# Designing an antibody Fv against tRNA pseudouridine synthase

The target is tRNA pseudouridine synthase from Flavobacteriaceae: MACPEEVDLNHRLKTNKLRYFIELSYNGKNYHGWQIQPNAISIQEVLEQVLTTLLRTRIGVVGAGRTDAGVHATQIFAHFDSENSLDEKEFVYKLNSILPKTIVVANVSSV

The starting Fv, with heavy (HC) and light (LC) chains each numbered sequentially: VH: EVKLLESGGGLVQPGGSQKLSCAASGFDFGLLSMSWVRQAPGKGLEWIGEIDPNGILANYTPSLKDKFIISRDNAKNTLYLQMSKVRSEDTALYYCARTGRHGLAYWGQGTTLTVSS VL: DIVMTQAAFSNPVTLGTSASISCRSSKSLVEFKGKTYLYWYLQKPGQSPQLLIYQNSNRFSGVPDRFSSSGSGTDFTLRISRVEAEDVGVYYCAQDLKYPYTFGGGTKLEIK

Here is the predicted structure of the unmutated complex.
Amino acid sequence: MACPEEVDLNHRLKTNKLRYFIELSYNGKNYHGWQIQPNAISIQEVLEQVLTTLLRTRIGVVGAGRTDAGVHATQIFAHFDSENSLDEKEFVYKLNSILPKTIVVANVSSV
Amino acid sequence: EVKLLESGGGLVQPGGSQKLSCAASGFDFGLLSMSWVRQAPGKGLEWIGEIDPNGILANYTPSLKDKFIISRDNAKNTLYLQMSKVRSEDTALYYCARTGRHGLAYWGQGTTLTVSS
Amino acid sequence: DIVMTQAAFSNPVTLGTSASISCRSSKSLVEFKGKTYLYWYLQKPGQSPQLLIYQNSNRFSGVPDRFSSSGSGTDFTLRISRVEAEDVGVYYCAQDLKYPYTFGGGTKLEIK
Repeated sequence: MACPEEVDLNHRLKTNKLRYFIELSYNGKNYHGWQIQPNAISIQEVLEQVLTTLLRTRIGVVGAGRTDAGVHATQIFAHFDSENSLDEKEFVYKLNSILPKTIVVANVSSV
Repeated sequence: EVKLLESGGGLVQPGGSQKLSCAASGFDFGLLSMSWVRQAPGKGLEWIGEIDPNGILANYTPSLKDKFIISRDNAKNTLYLQMSKVRSEDTALYYCARTGRHGLAYWGQGTTLTVSS
Repeated sequence: DIVMTQAAFSNPVTLGTSASISCRSSKSLVEFKGKTYLYWYLQKPGQSPQLLIYQNSNRFSGVPDRFSSSGSGTDFTLRISRVEAEDVGVYYCAQDLKYPYTFGGGTKLEIK
């Protein structure tokens, strides 16, 4: 039986999806890694909603985990799959227009 | 505690306009997308649409796209549904709901719009 | 659009017995890492809908463990063991895989 990561890869290849890295940062005194305080609303949840809105289908995001505790601005890397190729600079602009103002995407690049 | 409270319903004549409001509290409103859902008397649930955290882009059920406008005012923690050229088929209980990783986990009590012929 | 289909009625059940409510989607709801974007909602008489199950396998906070959902791809079943009087209402399945988000027509559960 294929492991979860192999199932993900096989699904992606079967559906002809393209993988993108996304680099983001958040700016706030109370943010730590994926968690946005105080409500425990995760950055992953917010990012997945915004990606889903732009790409019109549910997008899952795999993150690199926490960076530094106590840092007010933190850089995070993640990846997601898209059914269509993206204009990377245009997509960064679109993401930043609908993301909460406390989260900024710096880059989206194909892998 | 997450709370959502719809208002602005009531009686409207066919062809009229109405704007519904949803007051939100208990969470950081500007972080999440929000949805409207309606339920005609004796009928099931129909998703109307969803708006992004910044209020820039809304997505709608296609048949409703040209007559309903979803907007939000994050400074007031309020979600809106503007309806135009309403018909008797728009008579329903209108709910706002918070969109999240759990789906629509938080709902208001709804506000009733009645379109009398 | 992804169409969600449910029978309108379930047979009335005796308190303490099990019930099953079926749902079928017109397209597979499986996506990212095998997650299934199927949801179950209960609307009790005179109340707003309440979330029971998210992503097919997870009970929402406060939902008793006698509620469970099974199935894969396009065919799903909500099981309610030891049915209680407060379980009366209409059960909706839904998907949020693709816009527009859609609900099934609802299945009414009644106590005998």

Nothing here is measured in a lab: the structures are predictions, and each outcome reflects how a model scores the interface.

## The heavy-chain loops and light-chain CDR1

What happens with HC Pro53→Asp and HC Ile56→Gln? The proline rests against target Val50 and Pro100, and the isoleucine against target Ile98. This variant ranks far worse than its parent, the starting design, and is dropped. The model cannot place it with confidence, so its contacts are unknown. Plausibly, charged and polar groups are costly to bury against this hydrophobic patch.

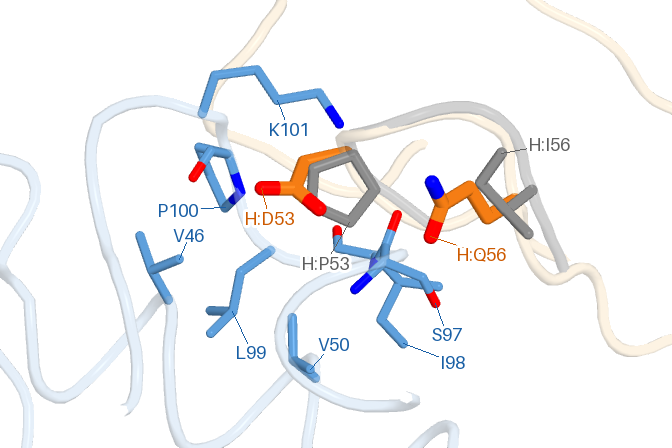
HC Pro53→Asp and HC Ile56→Gln are overlaid on the parent's pose near target Val50, Ile98 and Pro100, with old side chains gray, new ones orange and target residues blue. Each close-up shows one of several predicted models, with close polar atoms joined by dashes; the text goes by what most predictions agree on, which may be fewer bonds.

How do HC Ser33→Asp and LC Tyr37→His fare? The serine's backbone hydrogen-bonds to target Gln49, while the tyrosine lies against target Arg58. The pair is expected to reduce affinity sharply, and the parent stays. Again no reliable pose emerges. A carboxylate may be hard to accommodate beside target Gln49, but either change could be responsible.

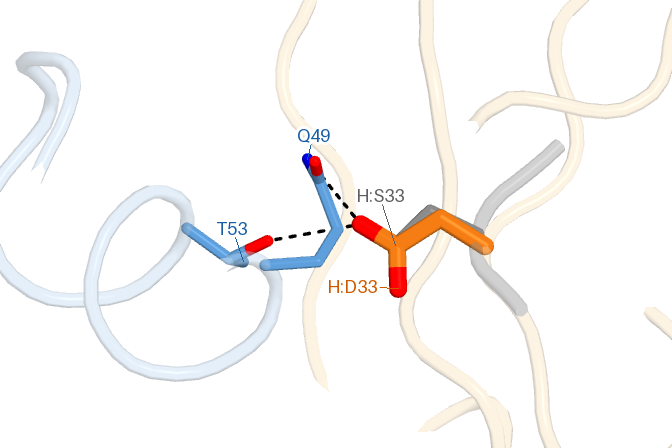
HC Ser33→Asp is shown with target Gln49 and Thr53.

What about HC Arg101→Tyr with LC Tyr37→Gln? The arginine touches target Glu45 and bonds to it through its backbone; the LC tyrosine contacts target Arg58. This variant ranks better and becomes the parent. HC Tyr101 keeps the backbone bond and adds contact with target Ile36, while LC Gln37 still meets target Arg58. The arginine forms no salt bridge, so exchanging its charge for a ring that reaches a hydrophobic neighbour may help, though the two effects cannot be separated.

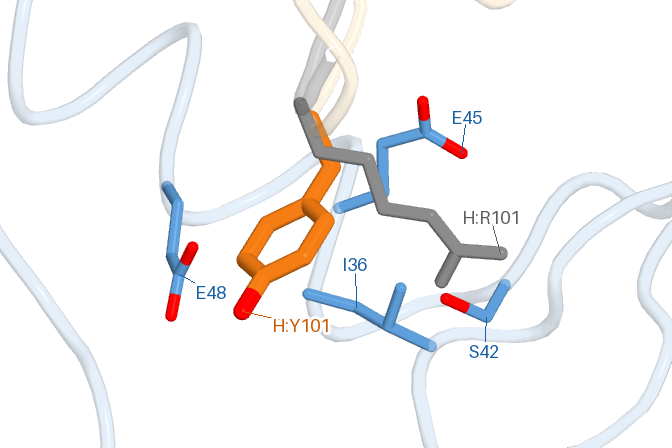
HC Arg101→Tyr appears beside target Ile36, Glu45 and Glu48.

## The CDR3 loops and their surroundings

What follows from HC Glu50→Gln and LC Tyr101→Arg? The glutamate only grazes target Thr53, and the tyrosine hydrogen-bonds to target Arg58. The variant ranks about level with the parent, which is kept. HC Gln50 remains marginal and LC Arg101 finds no lasting partner. Target Arg58 instead bonds to LC Gln37, LC Tyr39 and the HC Tyr101 backbone, which probably offsets the lost bond.

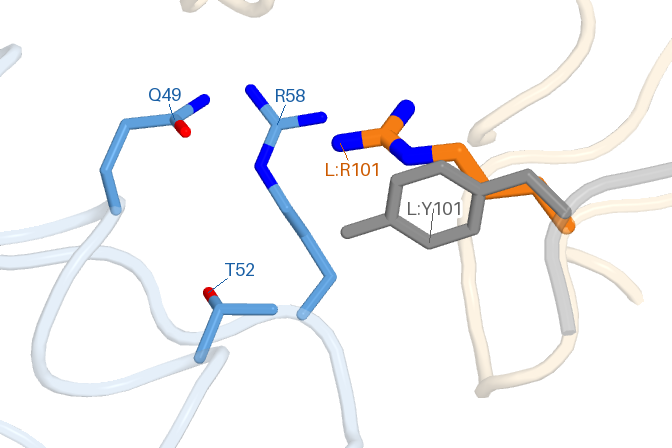
LC Tyr101→Arg is drawn with target Gln49, Thr52 and Arg58.

How does the design respond to HC His102→Tyr and LC Leu97→Asn? The histidine sits against target Pro38, and the leucine pairs backbone to backbone with target Arg58. Predicted affinity hardly moves, and neither change is adopted. HC Tyr102 adds a bond to the backbone of target Gln37, without evident benefit. LC Asn97 retains the backbone pairing, which likely depends little on the side chain.

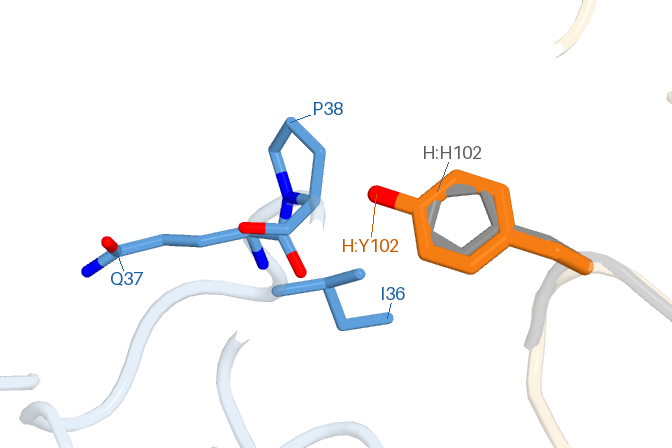
HC His102→Tyr is shown near target Ile36, Gln37 and Pro38.

What do HC Asp52→Glu and LC Asp96→Arg do? The HC aspartate touches target Ile98; the LC aspartate holds target Arg58 by a salt bridge and a backbone hydrogen bond. By the score, the variant is far inferior and is discarded. HC Glu52 now also reaches target Thr53, LC Arg96 scarcely meets target Arg58, and LC Tyr101 loses its bond there. Repulsion between the arginines, crowding by the longer glutamate, or both could explain the drop.

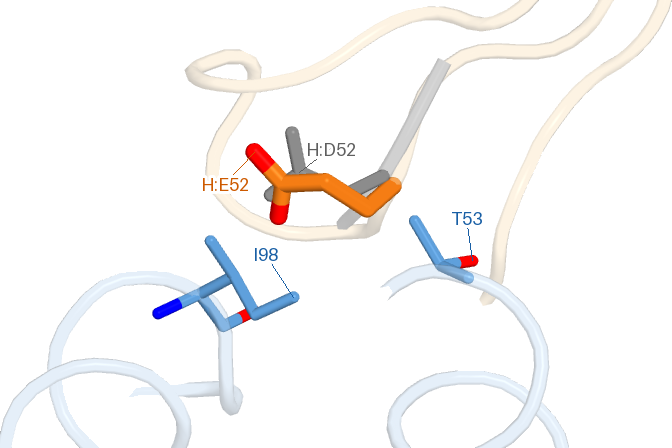
HC Asp52→Glu appears with target Thr53 and Ile98.

Where do LC Leu97→Asn and LC Tyr101→Lys leave the design? Both original residues hydrogen-bond to target Arg58, the leucine through its backbone. The ranking is essentially unchanged, so the parent stands. LC Asn97 keeps that bond and adds a backbone bond to target Thr57, while LC Lys101 has no stable contact. LC Gln37 and the HC Tyr101 backbone bond to target Arg58, again suggesting that it can exchange partners.

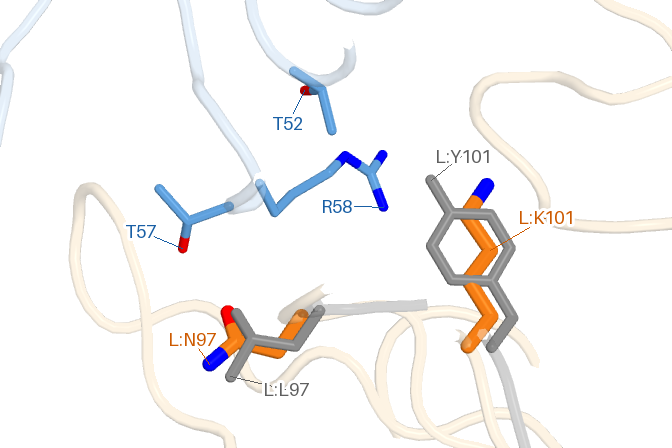
LC Leu97→Asn and LC Tyr101→Lys are drawn beside target Thr52, Thr57 and Arg58.

## The target's helical face and its borders

What is the effect of HC Leu31→Arg with LC Tyr99→Trp? The leucine nestles among target Tyr31, Ile41 and Pro100. The LC tyrosine hydrogen-bonds to target Thr53 and lies against target Arg56. A large loss of affinity is predicted, and the parent is retained. HC Arg31 bonds to the backbone of target Asn30 but leaves Pro100, and LC Trp99 loses target Thr53. Charge probably suits the hydrophobic site poorly, and tryptophan lacks tyrosine's hydroxyl.

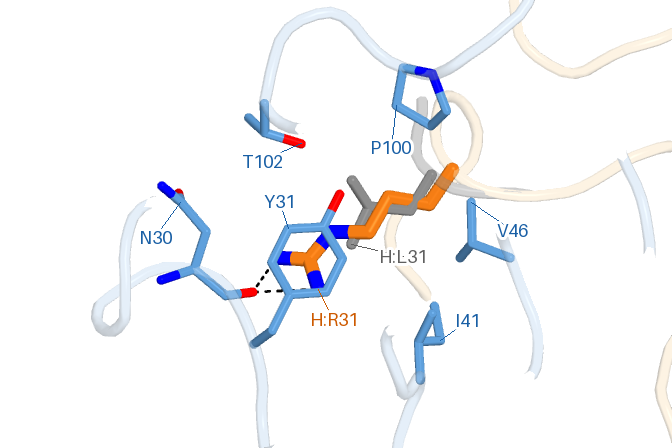
HC Leu31→Arg is shown among target Asn30, Tyr31, Ile41 and Pro100.

How does HC His102→Tyr fare alongside LC Lys33→Gln? The histidine touches target Pro38. The lysine contacts target Gly60 and Val62 and forms a salt bridge with target Asp81, close to the positive target Arg19. The score barely distinguishes this variant from the parent, which stays. HC Tyr102 again bonds to the backbone of target Gln37, while LC Gln33 keeps only target Gly60. Removing the charge may give up an attraction and relieve a repulsion at once.

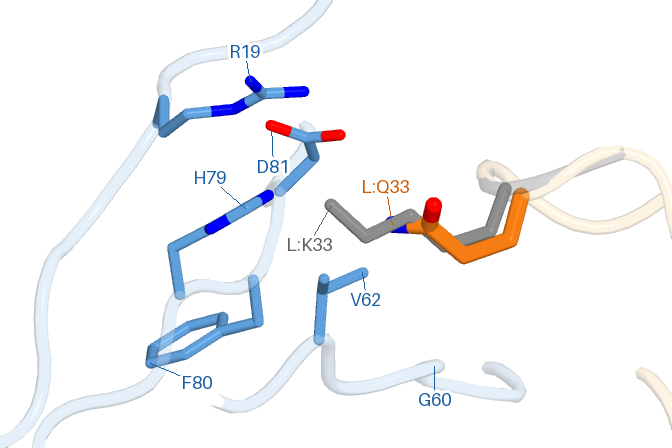
LC Lys33→Gln appears near target Arg19, Gly60, Val62 and Asp81.

What comes of LC Asp96→Tyr and LC Leu97→Lys? Both old residues make backbone bonds to target Arg58, and the aspartate adds a salt bridge. The variant ranks about the same and is not carried forward. LC Tyr96 only brushes target Arg58, but LC Lys97 preserves the backbone pairing, and LC Gln37, LC Tyr39 and HC Tyr101 supply new bonds. The salt bridge therefore seems replaceable when other groups satisfy the arginine.

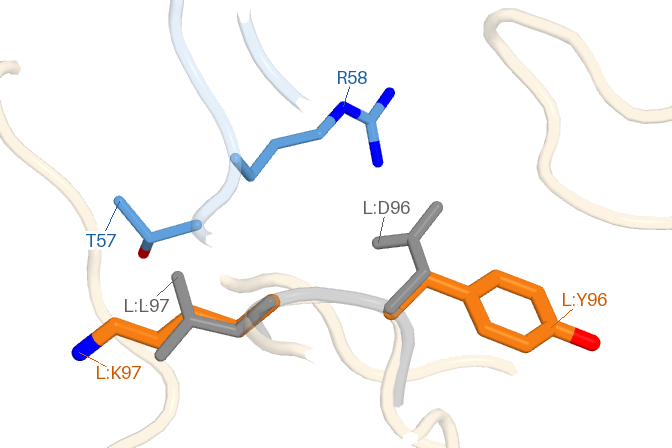
LC Asp96→Tyr and LC Leu97→Lys are shown with target Thr57 and Arg58.

What about HC Thr99→Ser with LC Lys98→Asp? The threonine's backbone bonds to target Gln49, and the lysine leans on target Thr57. Affinity is expected to stay much the same, and the parent remains. HC Ser99 keeps the backbone bond, while LC Asp98 hydrogen-bonds to target Thr57. Each position retains its partner, which may be why even a charge reversal is tolerated.

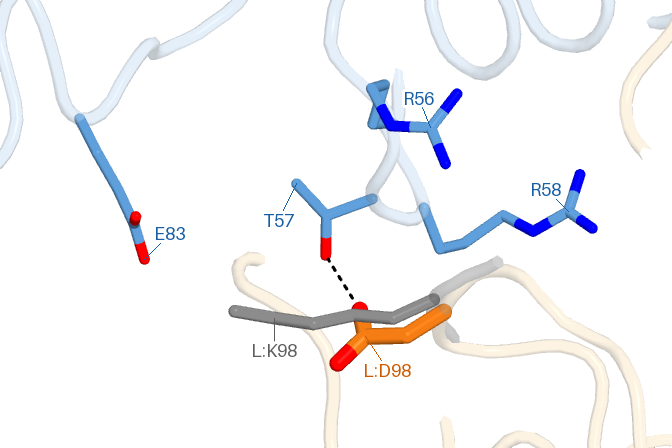
LC Lys98→Asp is drawn with target Arg56, Thr57, Arg58 and Glu83.

## Heavy-chain CDR2 and the light-chain loops

How do HC Pro53→Leu and LC Phe32→Leu compare with the parent? The proline contacts target Val50 and Pro100; the phenylalanine spans target Lys17, Ile59, Asp81, Ser82 and Glu83. The variant is superior by the score and takes over as parent. HC Leu53 keeps target Pro100, and LC Leu32 keeps target Lys17, Asp81 and Ser82. Nearby, HC Asn54 bonds to the backbone of target Ile98, HC Leu57 reaches the same residue, and LC Lys33 meets target Phe80. The benefit may lie in how these neighbours settle, and it cannot be assigned to either leucine alone.

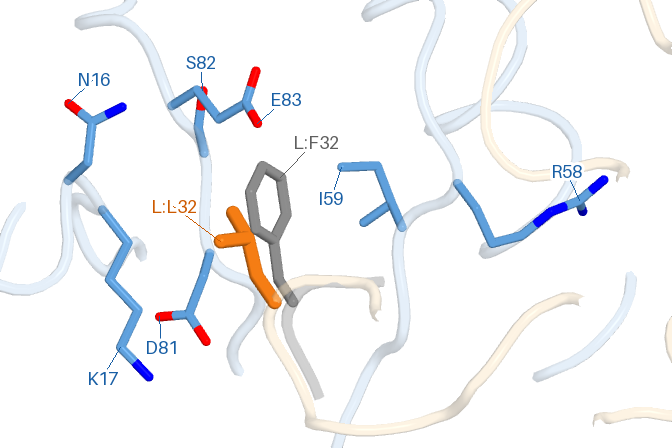
LC Phe32→Leu appears among target Lys17, Ile59, Asp81, Ser82 and Glu83.

What happens with HC Leu57→Met and LC Leu32→Tyr? The HC leucine touches target Thr53 and Ile98, and the LC leucine touches target Lys17, Asp81 and Ser82. This pair ranks worse and is set aside. HC Met57 keeps both partners, but LC Tyr32 shifts to target Gly60, Phe80 and Asp81, while LC Lys33 loses contacts with target His79, Phe80 and Asp81. The tyrosine may be displacing its neighbour.

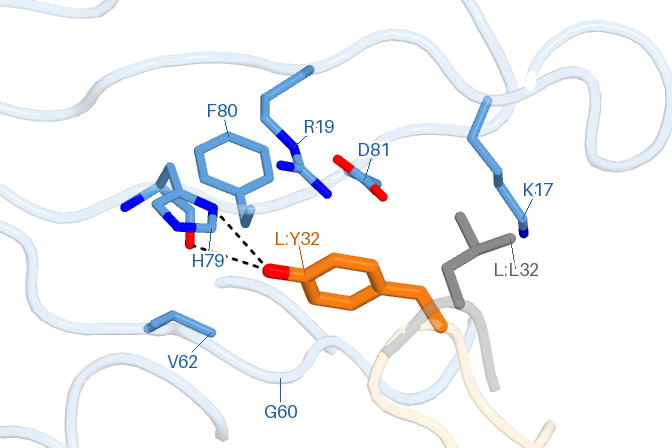
LC Leu32→Tyr is shown near target Lys17, Gly60, His79, Phe80 and Asp81.

What do LC Glu31→Lys and LC Tyr99→Trp bring? The glutamate lies against target Arg58, and the tyrosine engages target Thr53 and Arg56. Together they are expected to reduce affinity, so neither is kept. LC Lys31 still touches target Arg58, bringing like charges together. LC Trp99 gains a backbone bond with target Arg56 but again loses Thr53. That loss recurs in both tryptophan variants, suggesting that it matters, although each carries a second change.

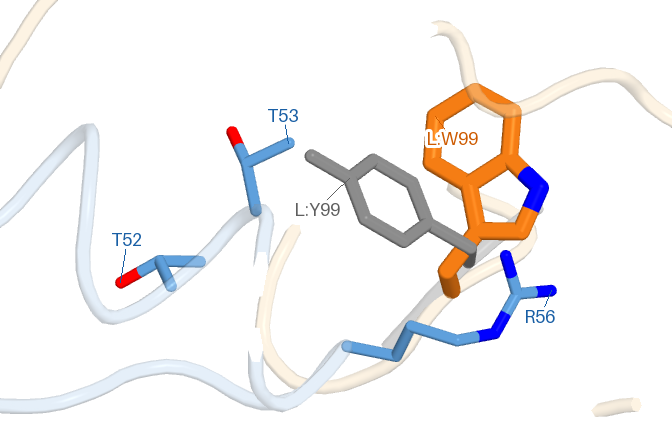
LC Tyr99→Trp is drawn beside target Thr52, Thr53 and Arg56.

How does the design take HC Asp52→Met with LC Tyr99→Asn? The aspartate meets target Ile98, while the tyrosine bonds to target Thr53 and rests on target Arg56. The score places this variant below the parent, which holds. HC Met52 extends to target Thr53, LC Asn99 has no consistent contact, and HC Asn54 and HC Asn59 lose bonds to target Ile98 and Arg56, respectively. Asparagine is probably too short to replace the ring, and methionine may disturb its own loop.

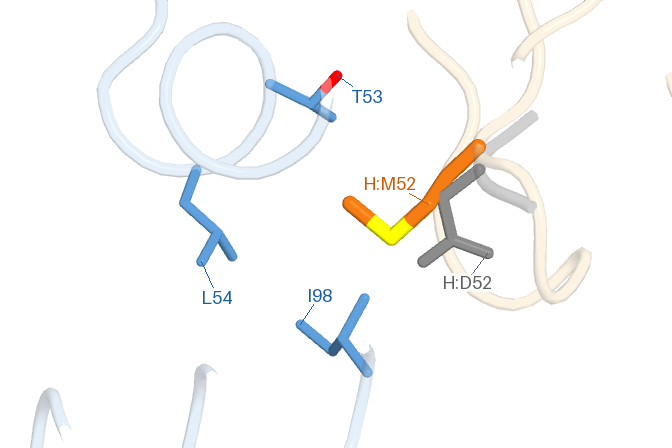
HC Asp52→Met appears with target Thr53, Leu54 and Ile98.

## Heavy-chain CDR1 beside target Ile41 and Gln49

What results from HC Leu32→Tyr and HC His102→Gln? The leucine contacts target Ile41 and Glu45, and the histidine contacts target Pro38. These changes are expected to enhance affinity, and both are carried forward. HC Tyr32 stays on target Ile41, while HC Gln102 only skims target Pro38. Target Gln49 trades bonds to the HC Ser33 and HC Thr99 backbones for one to HC Glu50, and HC Tyr101 gains target Gln37. The changed residues' own contacts do not explain the gain; the surrounding rearrangement might.

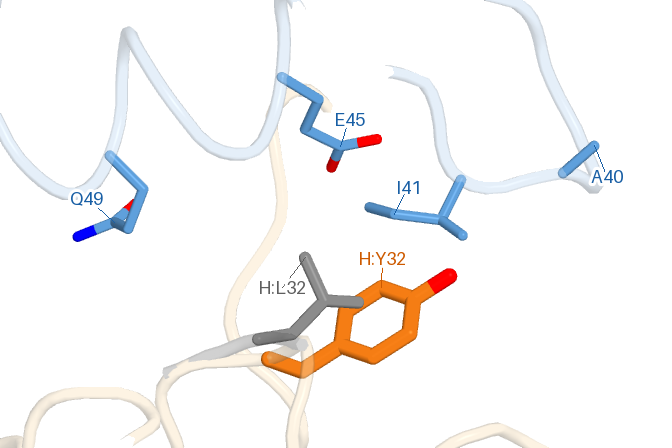
HC Leu32→Tyr is shown with target Ala40, Ile41, Glu45 and Gln49.

What is the effect of HC Tyr32→Gly with LC Glu31→Asp? The tyrosine rests on target Ile41, and the glutamate on target Arg58. The variant is inferior by the score and is dropped. HC Gly32 leaves target Ile41 and LC Asp31 hardly reaches target Arg58. Target Gln49 also switches from HC Glu50 back to the HC Ser33 backbone. Both shorter residues likely sacrifice packing, and glycine may loosen its loop.

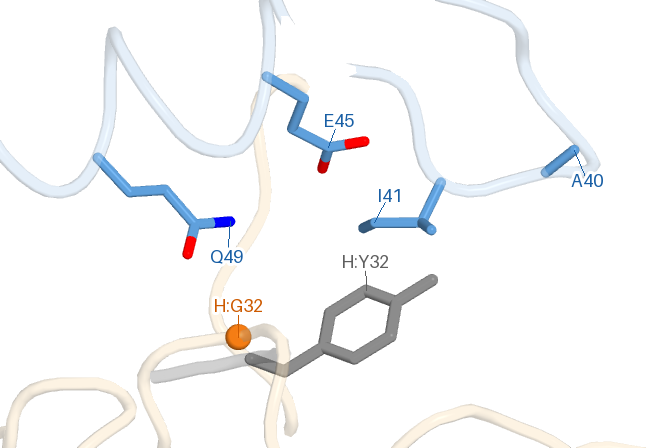
HC Tyr32→Gly is drawn near target Ala40, Ile41, Glu45 and Gln49.

## The whole interface

The best design carries HC Leu32→Tyr, HC Pro53→Leu, HC Arg101→Tyr, HC His102→Gln, LC Phe32→Leu and LC Tyr37→Gln. It ranks far better than the start, and its interface is predicted with confidence.

Its sequence is: VH: EVKLLESGGGLVQPGGSQKLSCAASGFDFGLYSMSWVRQAPGKGLEWIGEIDLNGILANYTPSLKDKFIISRDNAKNTLYLQMSKVRSEDTALYYCARTGYQGLAYWGQGTTLTVSS VL: DIVMTQAAFSNPVTLGTSASISCRSSKSLVELKGKTQLYWYLQKPGQSPQLLIYQNSNRFSGVPDRFSSSGSGTDFTLRISRVEAEDVGVYYCAQDLKYPYTFGGGTKLEIK

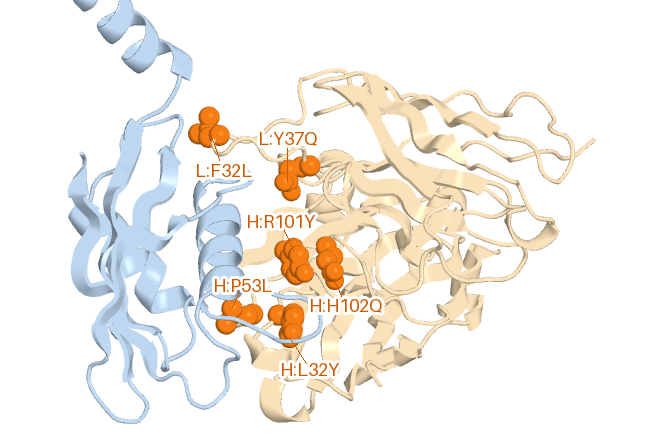
The final complex shows the target in pale blue, the binder in pale orange and side chains that differ from the start as orange spheres.

What does this target want from a binder? Since the changes come in pairs, preferences at single positions are inferences. On the heavy chain, the predictions favor hydrophobic coverage of target Ile41, Ile98 and Pro100, supplied by leucines at HC 31, 53 and 57 and tyrosine at HC 32. They also favor tyrosine at HC 101, against target Ile36 and Glu45, and a short aspartate at HC 52. HC Glu50, Asn54 and Asn59 provide the accompanying hydrogen bonds.

On the light chain, the predictions favor LC Tyr99 against target Thr53 and Arg56, and a leucine at LC 32 that leaves room for LC Lys33. Target Arg58 appears to want a backbone partner at LC 97 and several hydrogen-bond acceptors, whose identity can vary. LC 97, 98 and 101 tolerate the substitutions tried.

The predictions disfavor variants that put charge at HC 31, 33 or 53, lengthen HC 52, shrink HC 32 to glycine, replace LC Tyr99, or bring positive charge toward target Arg58 at LC 31 or 96.